Our target is thymidylate synthase from an unclassified Sphingomonas, possibly just one domain of it.

Target sequence: MLIHRQGEWLSAVIGSQSVMMSTETGNYLSLSRIGSRIWELIAQPISLSALCDRLMQDFDVHPDLCRTEVEAFLQALVKHQAVSLSSAAG

Starting nanobody, numbered sequentially along the chain: QVQLQESGGGLVQPGGSLRLSCAASGRTDGGYVMSWFRQAPGKEREFVATALKIIDSTFYADSVQGRFTVSRDNAKNTVYLQMNSLKPEDTAVYYCAIRGLGSDGNVYDYWGQGTQVTVSS

Predicted structure:
């Protein structure tokens, strides 16, 4: 499964968090420090396993908890049309 | 087995506030995500909000954005929903839900019994 950014989004730092704003809808998402790191890491297509490996390098998290929360985070981004998920070809 | 206990529901006037709590007890084999849902009479259950523990991000349904705030107390394994500027259309049974990935690779879904929130003049 590959994770792709989707849509046109602008980002800015407000206080200790990042804010993403869709130029298409005007809606916004507020991201924590780890959420912002996920957004950076998916600037290019990346697999779920590779993303979780990078996050475990950057943060002290249990592998099972990391995967569970990353999946929930990505589903939220899919609902907001910031991310699309594709299966690997072939 | 995981047990979920919601509390904090009640009757409130439009414009009022309520704070819901959901405490999780028991065990799962792995990590899990806690979320709030609601179901109004004659409608399907809908997502309201979630607060991720590790990623520390919050997400809201469009209908509640800016009025509701979700938060966690990780020491108590409890999630809260602060509901401000309540409207009659917020009337529903509010459910706490857990989705967890066990170490055996299975996904587990657990639901609380729900707490009634009624917003009326």
């Amino acid at each position: 499964m590959l994770i792709h950014r989707q849509g046109e989004w602008l980002s800015a730092v407000i206080g200790s968090q990042s804010v993403m704003m869709s130029t298409e809808t005007g809606n916004y998402l507020s991201l924590s420090r780890i959420g912002s790191r996920i957004w950076e890491l998916i600037a290019q297509p990346i697999s779920l396993s590779a993303l979780c490996d990078r996050l475990m390098q950057d943060f002290d998290v249990h592998p099972d908890l990391c995967r569970t929360e990353v999946e929930a985070f990505l589903q939220a981004l899919v609902k907001h049309q910031a991310v699309s998920l594709s299966s690997a070809a072939g | 087995q995981v047990q979920l206990q919601e509390s904090g529901g009640g009757l409130v006037q439009p414009g009022g506030s309520l704070r819901l709590s959901c405490a999780a007890s028991g065990r799962t084999d792995g990590g899990y995500v806690m979320s709030w849902f609601r179901q109004a009479p004659g409608k399907e259950r809908e997502f309201v909000a979630t607060a991720l523990k590790i990623i520390d991000s919050t997400f809201y349904a469009d209908s509640v954005q800016g009025r509701f705030t979700v938060s966690r107390d990780n020491a108590k394994n409890t999630v809260y929903l602060q509901m401000n500027s309540l409207k009659p259309e917020d009337t529903a049974v509010y459910y706490c839900a857990i989705r967890g990935l066990g170490s055996d690779g299975n996904v587990y879904d657990y639901w609380g019994q729900g707490t009634q929130v009624t917003v009326s003049s």

Every structure and binding effect here is computed, and would take experiments to confirm.

We begin with I55V, in the binder's CDR2. Ile55 rests against the target's Ile34, Ile38, Glu69, Val70 and Phe73, and its backbone hydrogen-bonds to Ser32 and Glu69. With I55V, the binder is predicted to bind the target less avidly. The variant has no reliable docked position to inspect, but valine is a carbon shorter and probably underfills this largely hydrophobic pocket. The starting design remains the current lead.

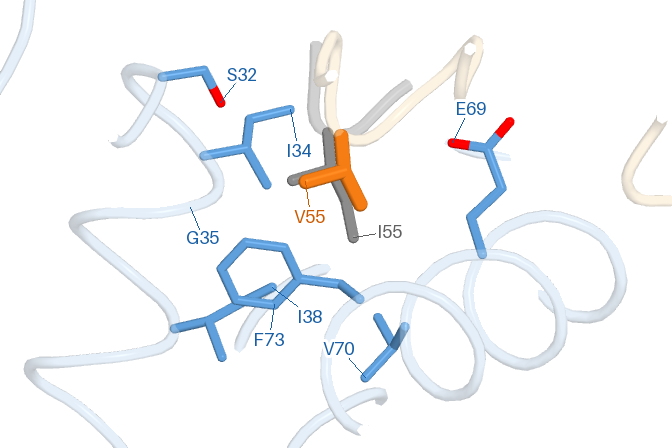
I55V, with the old side chain in gray, the new one in orange, and target residues including Ile34, Ile38, Val70 and Phe73 in blue. Here and below, any dashes link polar atoms that lie close in one sampled model; the text follows the consensus of the predictions, so the two can differ.

The next step is L52H, also in CDR2, where Leu52 lies against the target's Phe73. Here's my read of the prediction: probably a large loss in affinity. No convincing complex emerges. My inference is that the polar imidazole is a poor substitute for a flexible hydrocarbon beside that ring. Leucine stays.

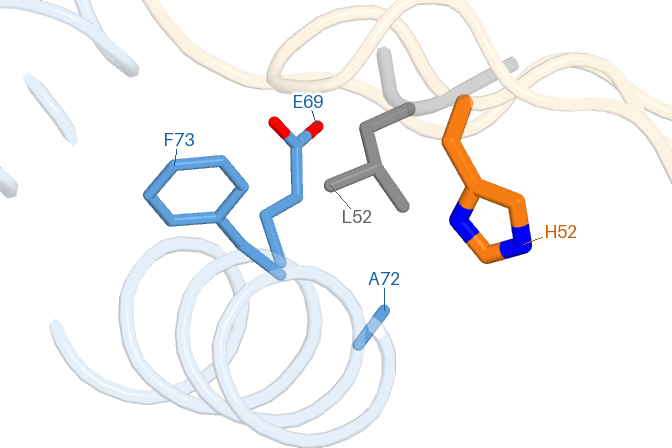
L52H beside the target's Glu69, Ala72 and Phe73.

At the same position, L52D exchanges the leucine on Phe73 for aspartate. For the binder in complex with the target, this is predicted to be a strongly affinity-reducing change, and we discard it. Again the placement is uncertain. A carboxylate is costly to take out of water, and here it would also lie near the target's negatively charged Glu69.

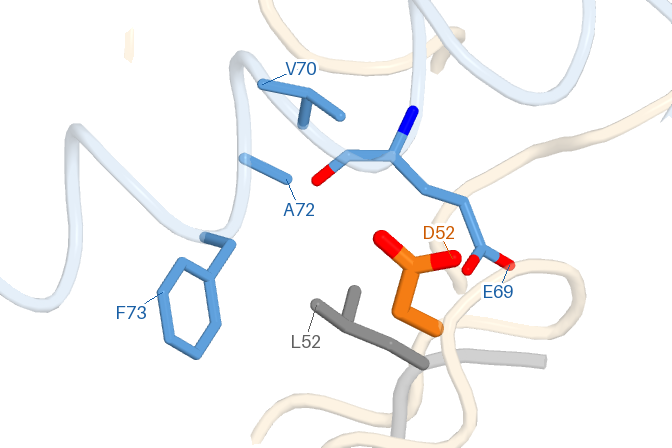
L52D, laid onto the earlier design's pose, with the target's Glu69, Val70, Ala72 and Phe73.

Now consider I54F. The binder's Ile54, in CDR2, touches the target's Val61, Leu65 and Glu69, with a backbone hydrogen bond to Glu69. Once I54F is in the sequence, affinity is expected to be much higher. The ring keeps Val61 and Leu65 and reaches the target's Ile34, Phe59 and Cys66, while the backbone bond holds. The binder's Leu52 also picks up contact with Glu69. It looks as though this hydrophobic recess has room that isoleucine leaves empty. This variant becomes the current lead.

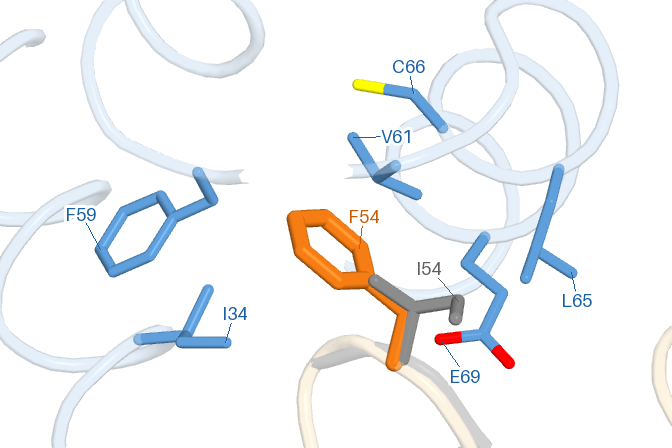
I54F among the target's Ile34, Phe59, Val61, Leu65, Cys66 and Glu69.

F54L then puts leucine in place of the ring that touches the target's Ile34, Phe59, Val61, Leu65 and Cys66. Set against the current lead, its predicted binding is far inferior. Leucine keeps most of those neighbors and the backbone bond, and it leans on Glu69, but it misses the target's Phe59. So does isoleucine, which suggests that the ring's reach and its aromatic partner matter beyond hydrophobicity alone. We keep Phe54.

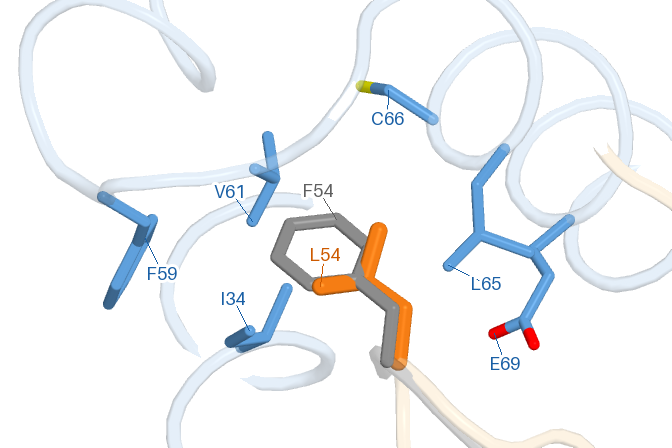
F54L with the target's Ile34, Phe59, Val61, Leu65, Cys66 and Glu69.

This step combines G31D and V33A in CDR1 with L52F. On the target, Gly31 grazes Asp64, Leu65 and Thr68; Val33 sits on Thr68 and Glu69; and Leu52 meets Glu69 and Phe73. With these mutations, the binder is expected to bind much less avidly. Asp31 contacts Leu65, Ala33 only brushes Glu69, and Phe52 adds Ala72 to leucine's partners. The binder's Ser57 also gains a hydrogen bond to the target's Ser32 backbone. Lost packing at 33, or an acid near Asp64, could outweigh those additions, but we can't separate the causes. None is carried forward.

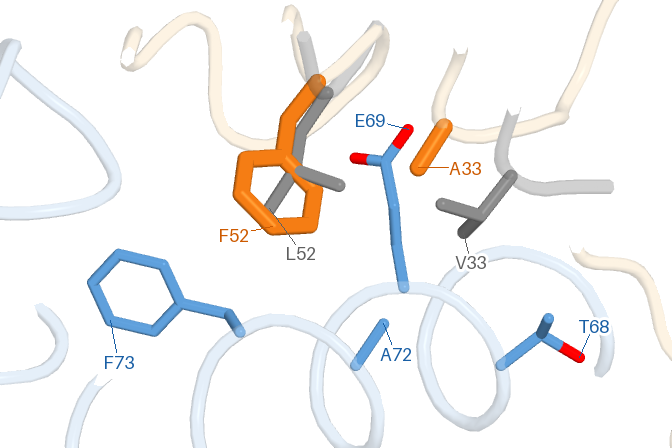
L52F and V33A against the target's Thr68, Glu69, Ala72 and Phe73.

Next come L52E, I55T and F59G together. The binder's Leu52, Ile55 and Phe59 all touch the target's Phe73. Leu52 also meets Glu69, Ile55 meets Ile38, Glu69 and Val70, and Phe59 meets Ala76. My read on this trio: probably a large loss in computed affinity. No dependable arrangement of the two chains emerges. Much of the nonpolar cover over Phe73 is removed at once, which could explain it without singling out any one mutation. The current lead stands.

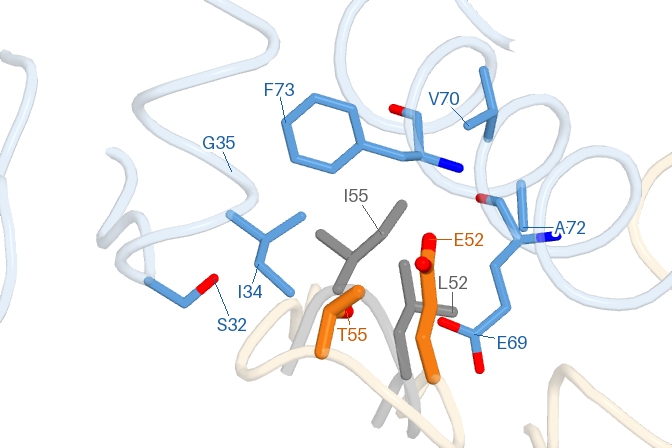
I55T and L52E, laid onto the earlier design's pose, near the target's Ile34, Glu69, Val70 and Phe73.

Now take L52S and S57T in CDR2, with L101A in CDR3. Leu52 lies on the target's Glu69 and Phe73, Ser57 hydrogen-bonds to Ser32, and Leu101 rests on Asp64. In the modelled complex, the combination is strongly affinity-reducing. Ser52 keeps Glu69 but loses Phe73, and Ala101 only skims Thr68. Thr57 actually adds contacts, with Leu31, Phe73 and the Ser32 backbone, and the binder's Phe54 now touches Glu69. I suspect the shrunken side chains, especially at 52, though neither is tested alone. We leave this set behind.

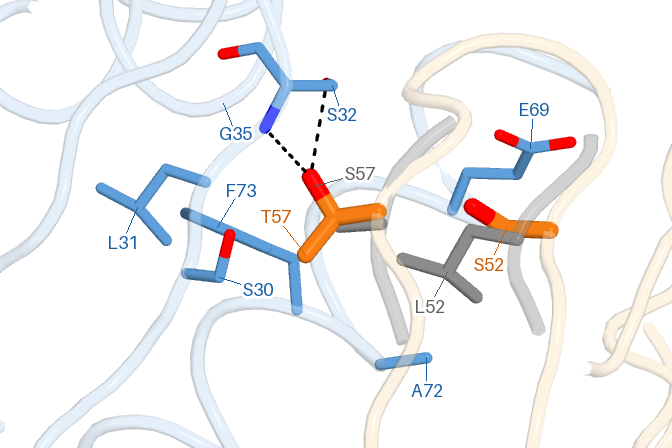
S57T and L52S with the target's Leu31, Ser32, Glu69 and Phe73.

The following step brings Y32H in CDR1, L52E and L101H. Tyr32 lightly touches the target's Leu65 and Thr68, Leu52 sits on Glu69 and Phe73, and Leu101 on Asp64. Once these are in the sequence, predicted affinity is much lower. The binder shifts on the target, with His32 grazing Leu65 and Glu69, and His101 grazing Asp64. Glu52 makes a hydrogen bond to the Phe73 backbone, but it presses against Glu69. That meeting of negative charges is a plausible contributor, and the current lead is unchanged.

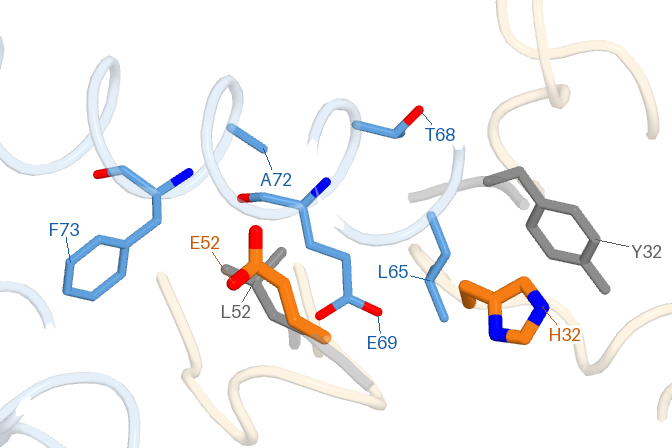
L52E and Y32H near the target's Leu65, Thr68, Glu69 and Phe73.

L101F changes only the CDR3 leucine that rests on the target's Asp64. Set against the current lead, its computed binding is about the same. The ring gives up Asp64 and lies along Arg67, Thr68 and Glu71 instead. It seems to trade one polar patch of helix for another, with little hydrophobic surface to bury. Leu101 stays in the current lead.

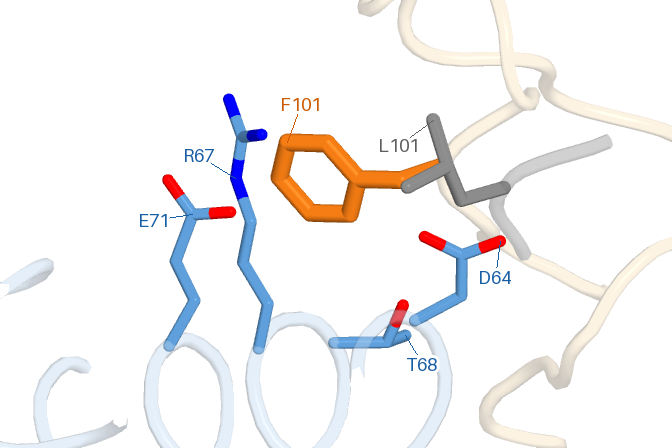
L101F with the target's Asp64, Arg67, Thr68 and Glu71.

We return to I55V, this time with Phe54 next door. Ile55 here contacts the target's Ile38, Glu69, Val70 and Phe73. With I55V, the modelled binder may well hold the target less tightly. Valine preserves the backbone bonds to Ser32 and Glu69 and most of the packing, but it no longer reaches Val70. That supports the idea that this pocket needs isoleucine's extra length, so we retain it.

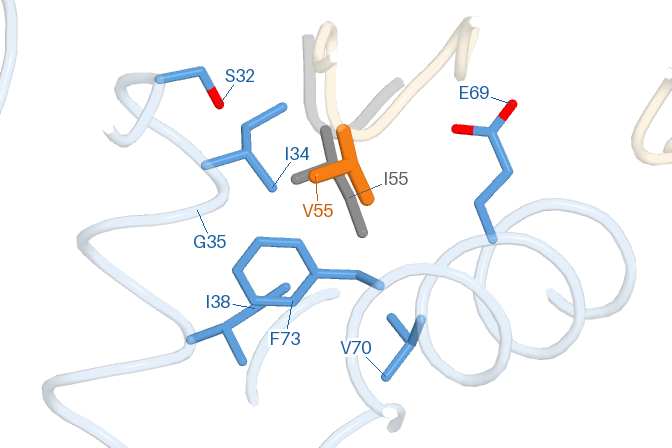
I55V with the target's Ser32, Ile38, Glu69, Val70 and Phe73.

Now L52E appears on its own, replacing the leucine on the target's Glu69 and Phe73. Here's my read: probably a large drop in predicted affinity. There is no trustworthy pose, but repulsion from Glu69 and poorer cover for Phe73 are reasonable explanations. This mutation alone is evidently enough for a predicted loss of that size, so the earlier combinations containing it tell us little about their other mutations. We keep leucine.

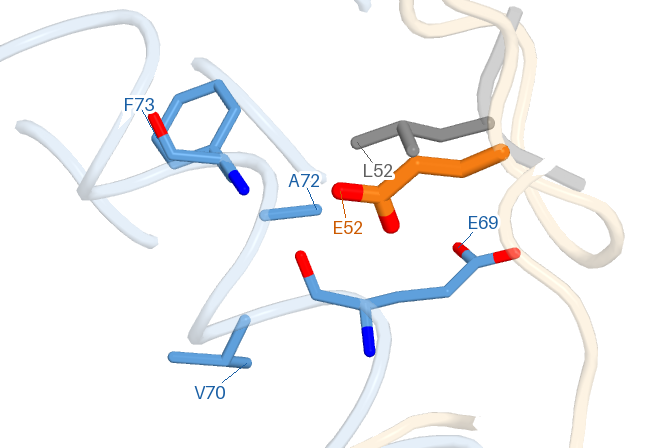
L52E, laid onto the earlier design's pose, beside the target's Glu69, Val70, Ala72 and Phe73.

The next step joins S57Q with L101T and G105P in CDR3. Ser57 hydrogen-bonds to the target's Ser32, Leu101 touches Asp64, and Gly105 has no lasting contact. For the complex, this combination is predicted to be affinity-enhancing. Gln57 keeps the Ser32 bond, adds bonds to the backbones of Ser30 and Ser32, and lies against Leu31 and Phe73. Thr101 stays on Asp64, and Pro105 brushes Glu71. Glutamine's long arm and amide seem well suited to that exposed strand edge, and proline may stiffen the loop, but the credit belongs to the group. All three enter the current lead.

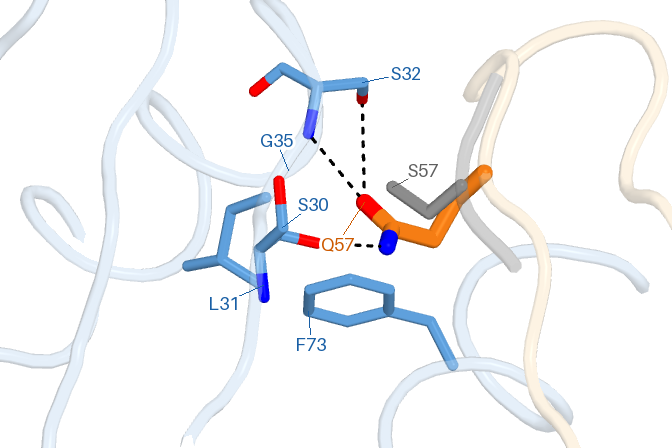
S57Q with the target's Ser30, Leu31, Ser32 and Phe73.

Further along CDR3 is N106G, at an asparagine that just skims the target's Gln75. Once N106G is in the sequence, affinity is expected to be higher. Gly106 makes no persistent contact with the target, so its contacts don't explain the gain. Perhaps glycine lets the loop turn more comfortably after Pro105. We carry it into the current lead.

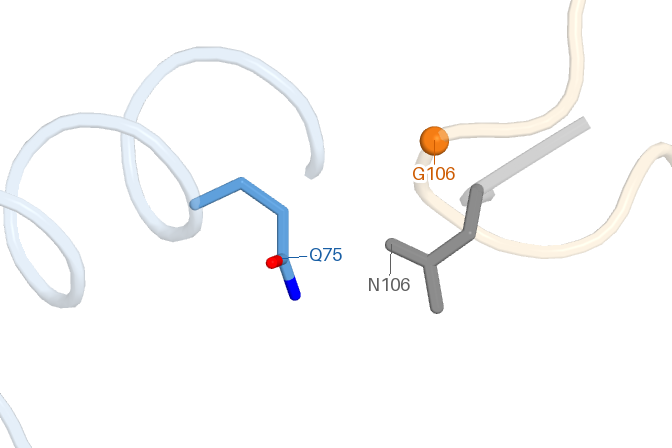
N106G near the target's Gln75.

Now we have G31H, V33Y and I55K. Gly31 grazes the target's Asp64, Leu65 and Thr68, and Val33 sits on Thr68, Glu69 and Ala72. Ile55 occupies its pocket among Ile34, Ile38, Glu69, Val70 and Phe73. Set against the current lead, this variant's predicted binding is far weaker, and we drop it. Its position on the target is unresolved. Lysine would bring a charge into a mostly nonpolar pocket, and the larger CDR1 residues might crowd the helix. Either or both could be responsible.

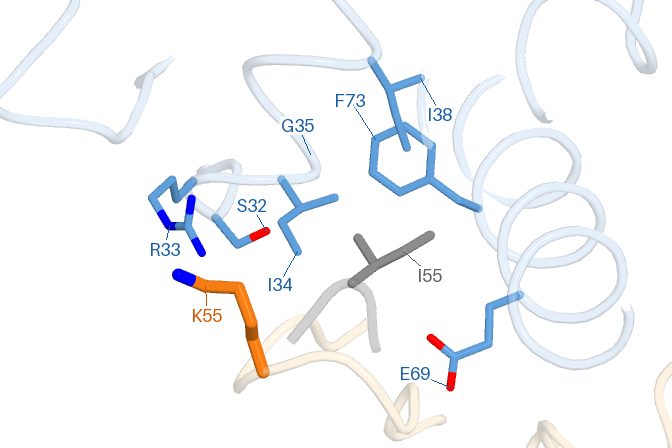
I55K, laid onto the earlier design's pose, among the target's Ile34, Ile38, Glu69 and Phe73.

L52M offers another hydrophobic residue in place of the leucine on the target's Glu69 and Phe73. With L52M, the binder is predicted to bind less avidly. Methionine keeps Phe73 but exchanges Glu69 for Ala72. Elsewhere, the binder's Phe59 gains the target's Leu77, while Val33 loses Thr68 and Pro105 loses its packing on Gln75. The predicted penalty is milder than for histidine or the acids, suggesting that nonpolar character helps and leucine's branched shape matters too. Leu52 stays.

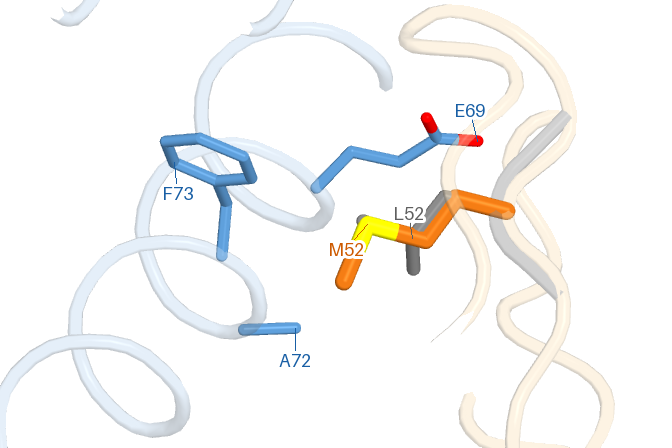
L52M with the target's Glu69, Ala72 and Phe73.

This step pairs K53R in CDR2 with S103T and D104S in CDR3. Lys53 hydrogen-bonds through its backbone to the target's Glu69, while Ser103 and Asp104 make no regular contact. My read on these: probably no real difference in computed affinity. Arg53 keeps the backbone bond and adds Leu65, Thr103 grazes Glu71, and Ser104 stays clear. Plausibly, the main chain does the work at 53 and the other two are peripheral. The current lead stays as it is.

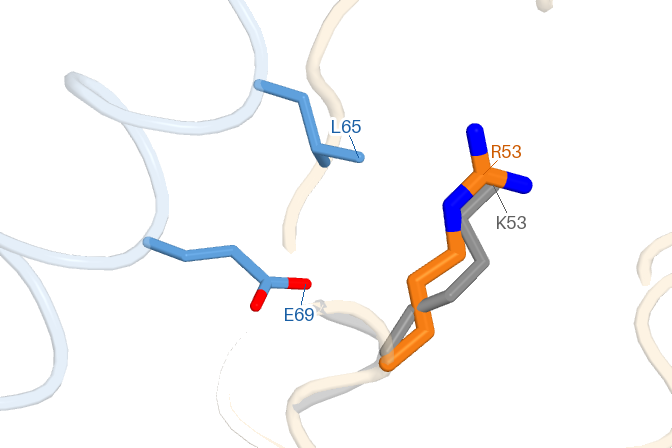
K53R beside the target's Leu65 and Glu69.

We revisit L52E, now with the altered Gln57 and CDR3 in place, and with Leu52 still on the target's Glu69 and Phe73. In the computed complex, it is a strongly affinity-reducing change, and it is not kept. Once more, no well-defined binding mode appears. The gains elsewhere apparently cannot offset an acid next to Glu69.

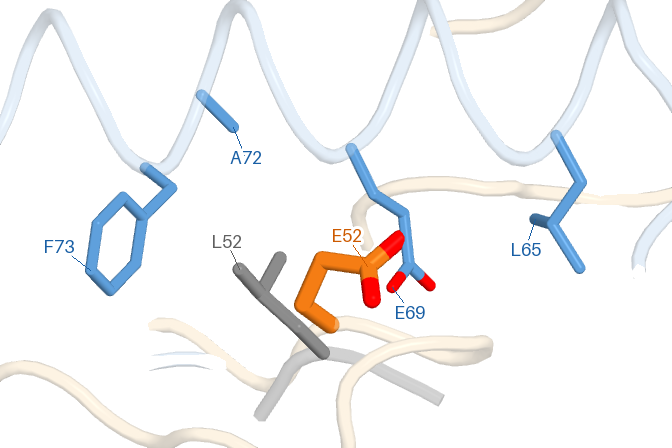
L52E, laid onto the earlier design's pose, with the target's Leu65, Glu69, Ala72 and Phe73.

The best design overall therefore carries I54F, S57Q, L101T, G105P and N106G. It is predicted to bind far better than the starting nanobody, and its interface is modelled with confidence.

Final sequence: QVQLQESGGGLVQPGGSLRLSCAASGRTDGGYVMSWFRQAPGKEREFVATALKFIDQTFYADSVQGRFTVSRDNAKNTVYLQMNSLKPEDTAVYYCAIRGTGSDPGVYDYWGQGTQVTVSS

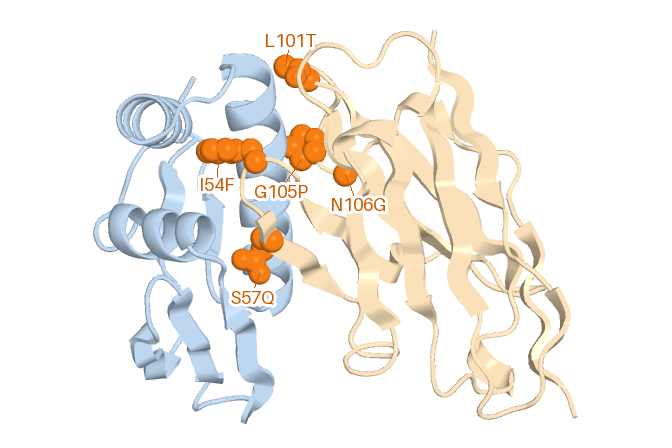
The whole final complex, with the target in pale blue, the binder in pale orange, and side chains that differ from the start as orange spheres.

So what does this target want? The predictions favor a CDR2 with closely fitted hydrophobic side chains. They prefer an aromatic ring at binder position 54, reaching the target's Phe59; isoleucine at 55, long enough to touch Val70; and leucine at 52, against Glu69 and Phe73. The backbone of binder residues 53 to 55 hydrogen-bonds to the target's Glu69, and that of 55 to Ser32 as well.

Around this core, the binder's Val33 rests on Thr68, Glu69 and Ala72, and its Phe59 on Phe73 and Ala76, though neither is varied alone. The predictions favor Gln57 at the target's strand edge in company with Thr101 and Pro105, and then glycine at 106. In the final model, the binder's unchanged Arg99 forms a salt bridge with Glu71 and bonds to the Thr68 backbone. Thr101 also hydrogen-bonds to Thr68, and Pro105 lies on Gln75.

The predictions argue against acids or histidine at 52, and even methionine falls short there. They also disfavor shortening 55 or giving up the ring at 54, while extra bulk at 101 brings no computed benefit.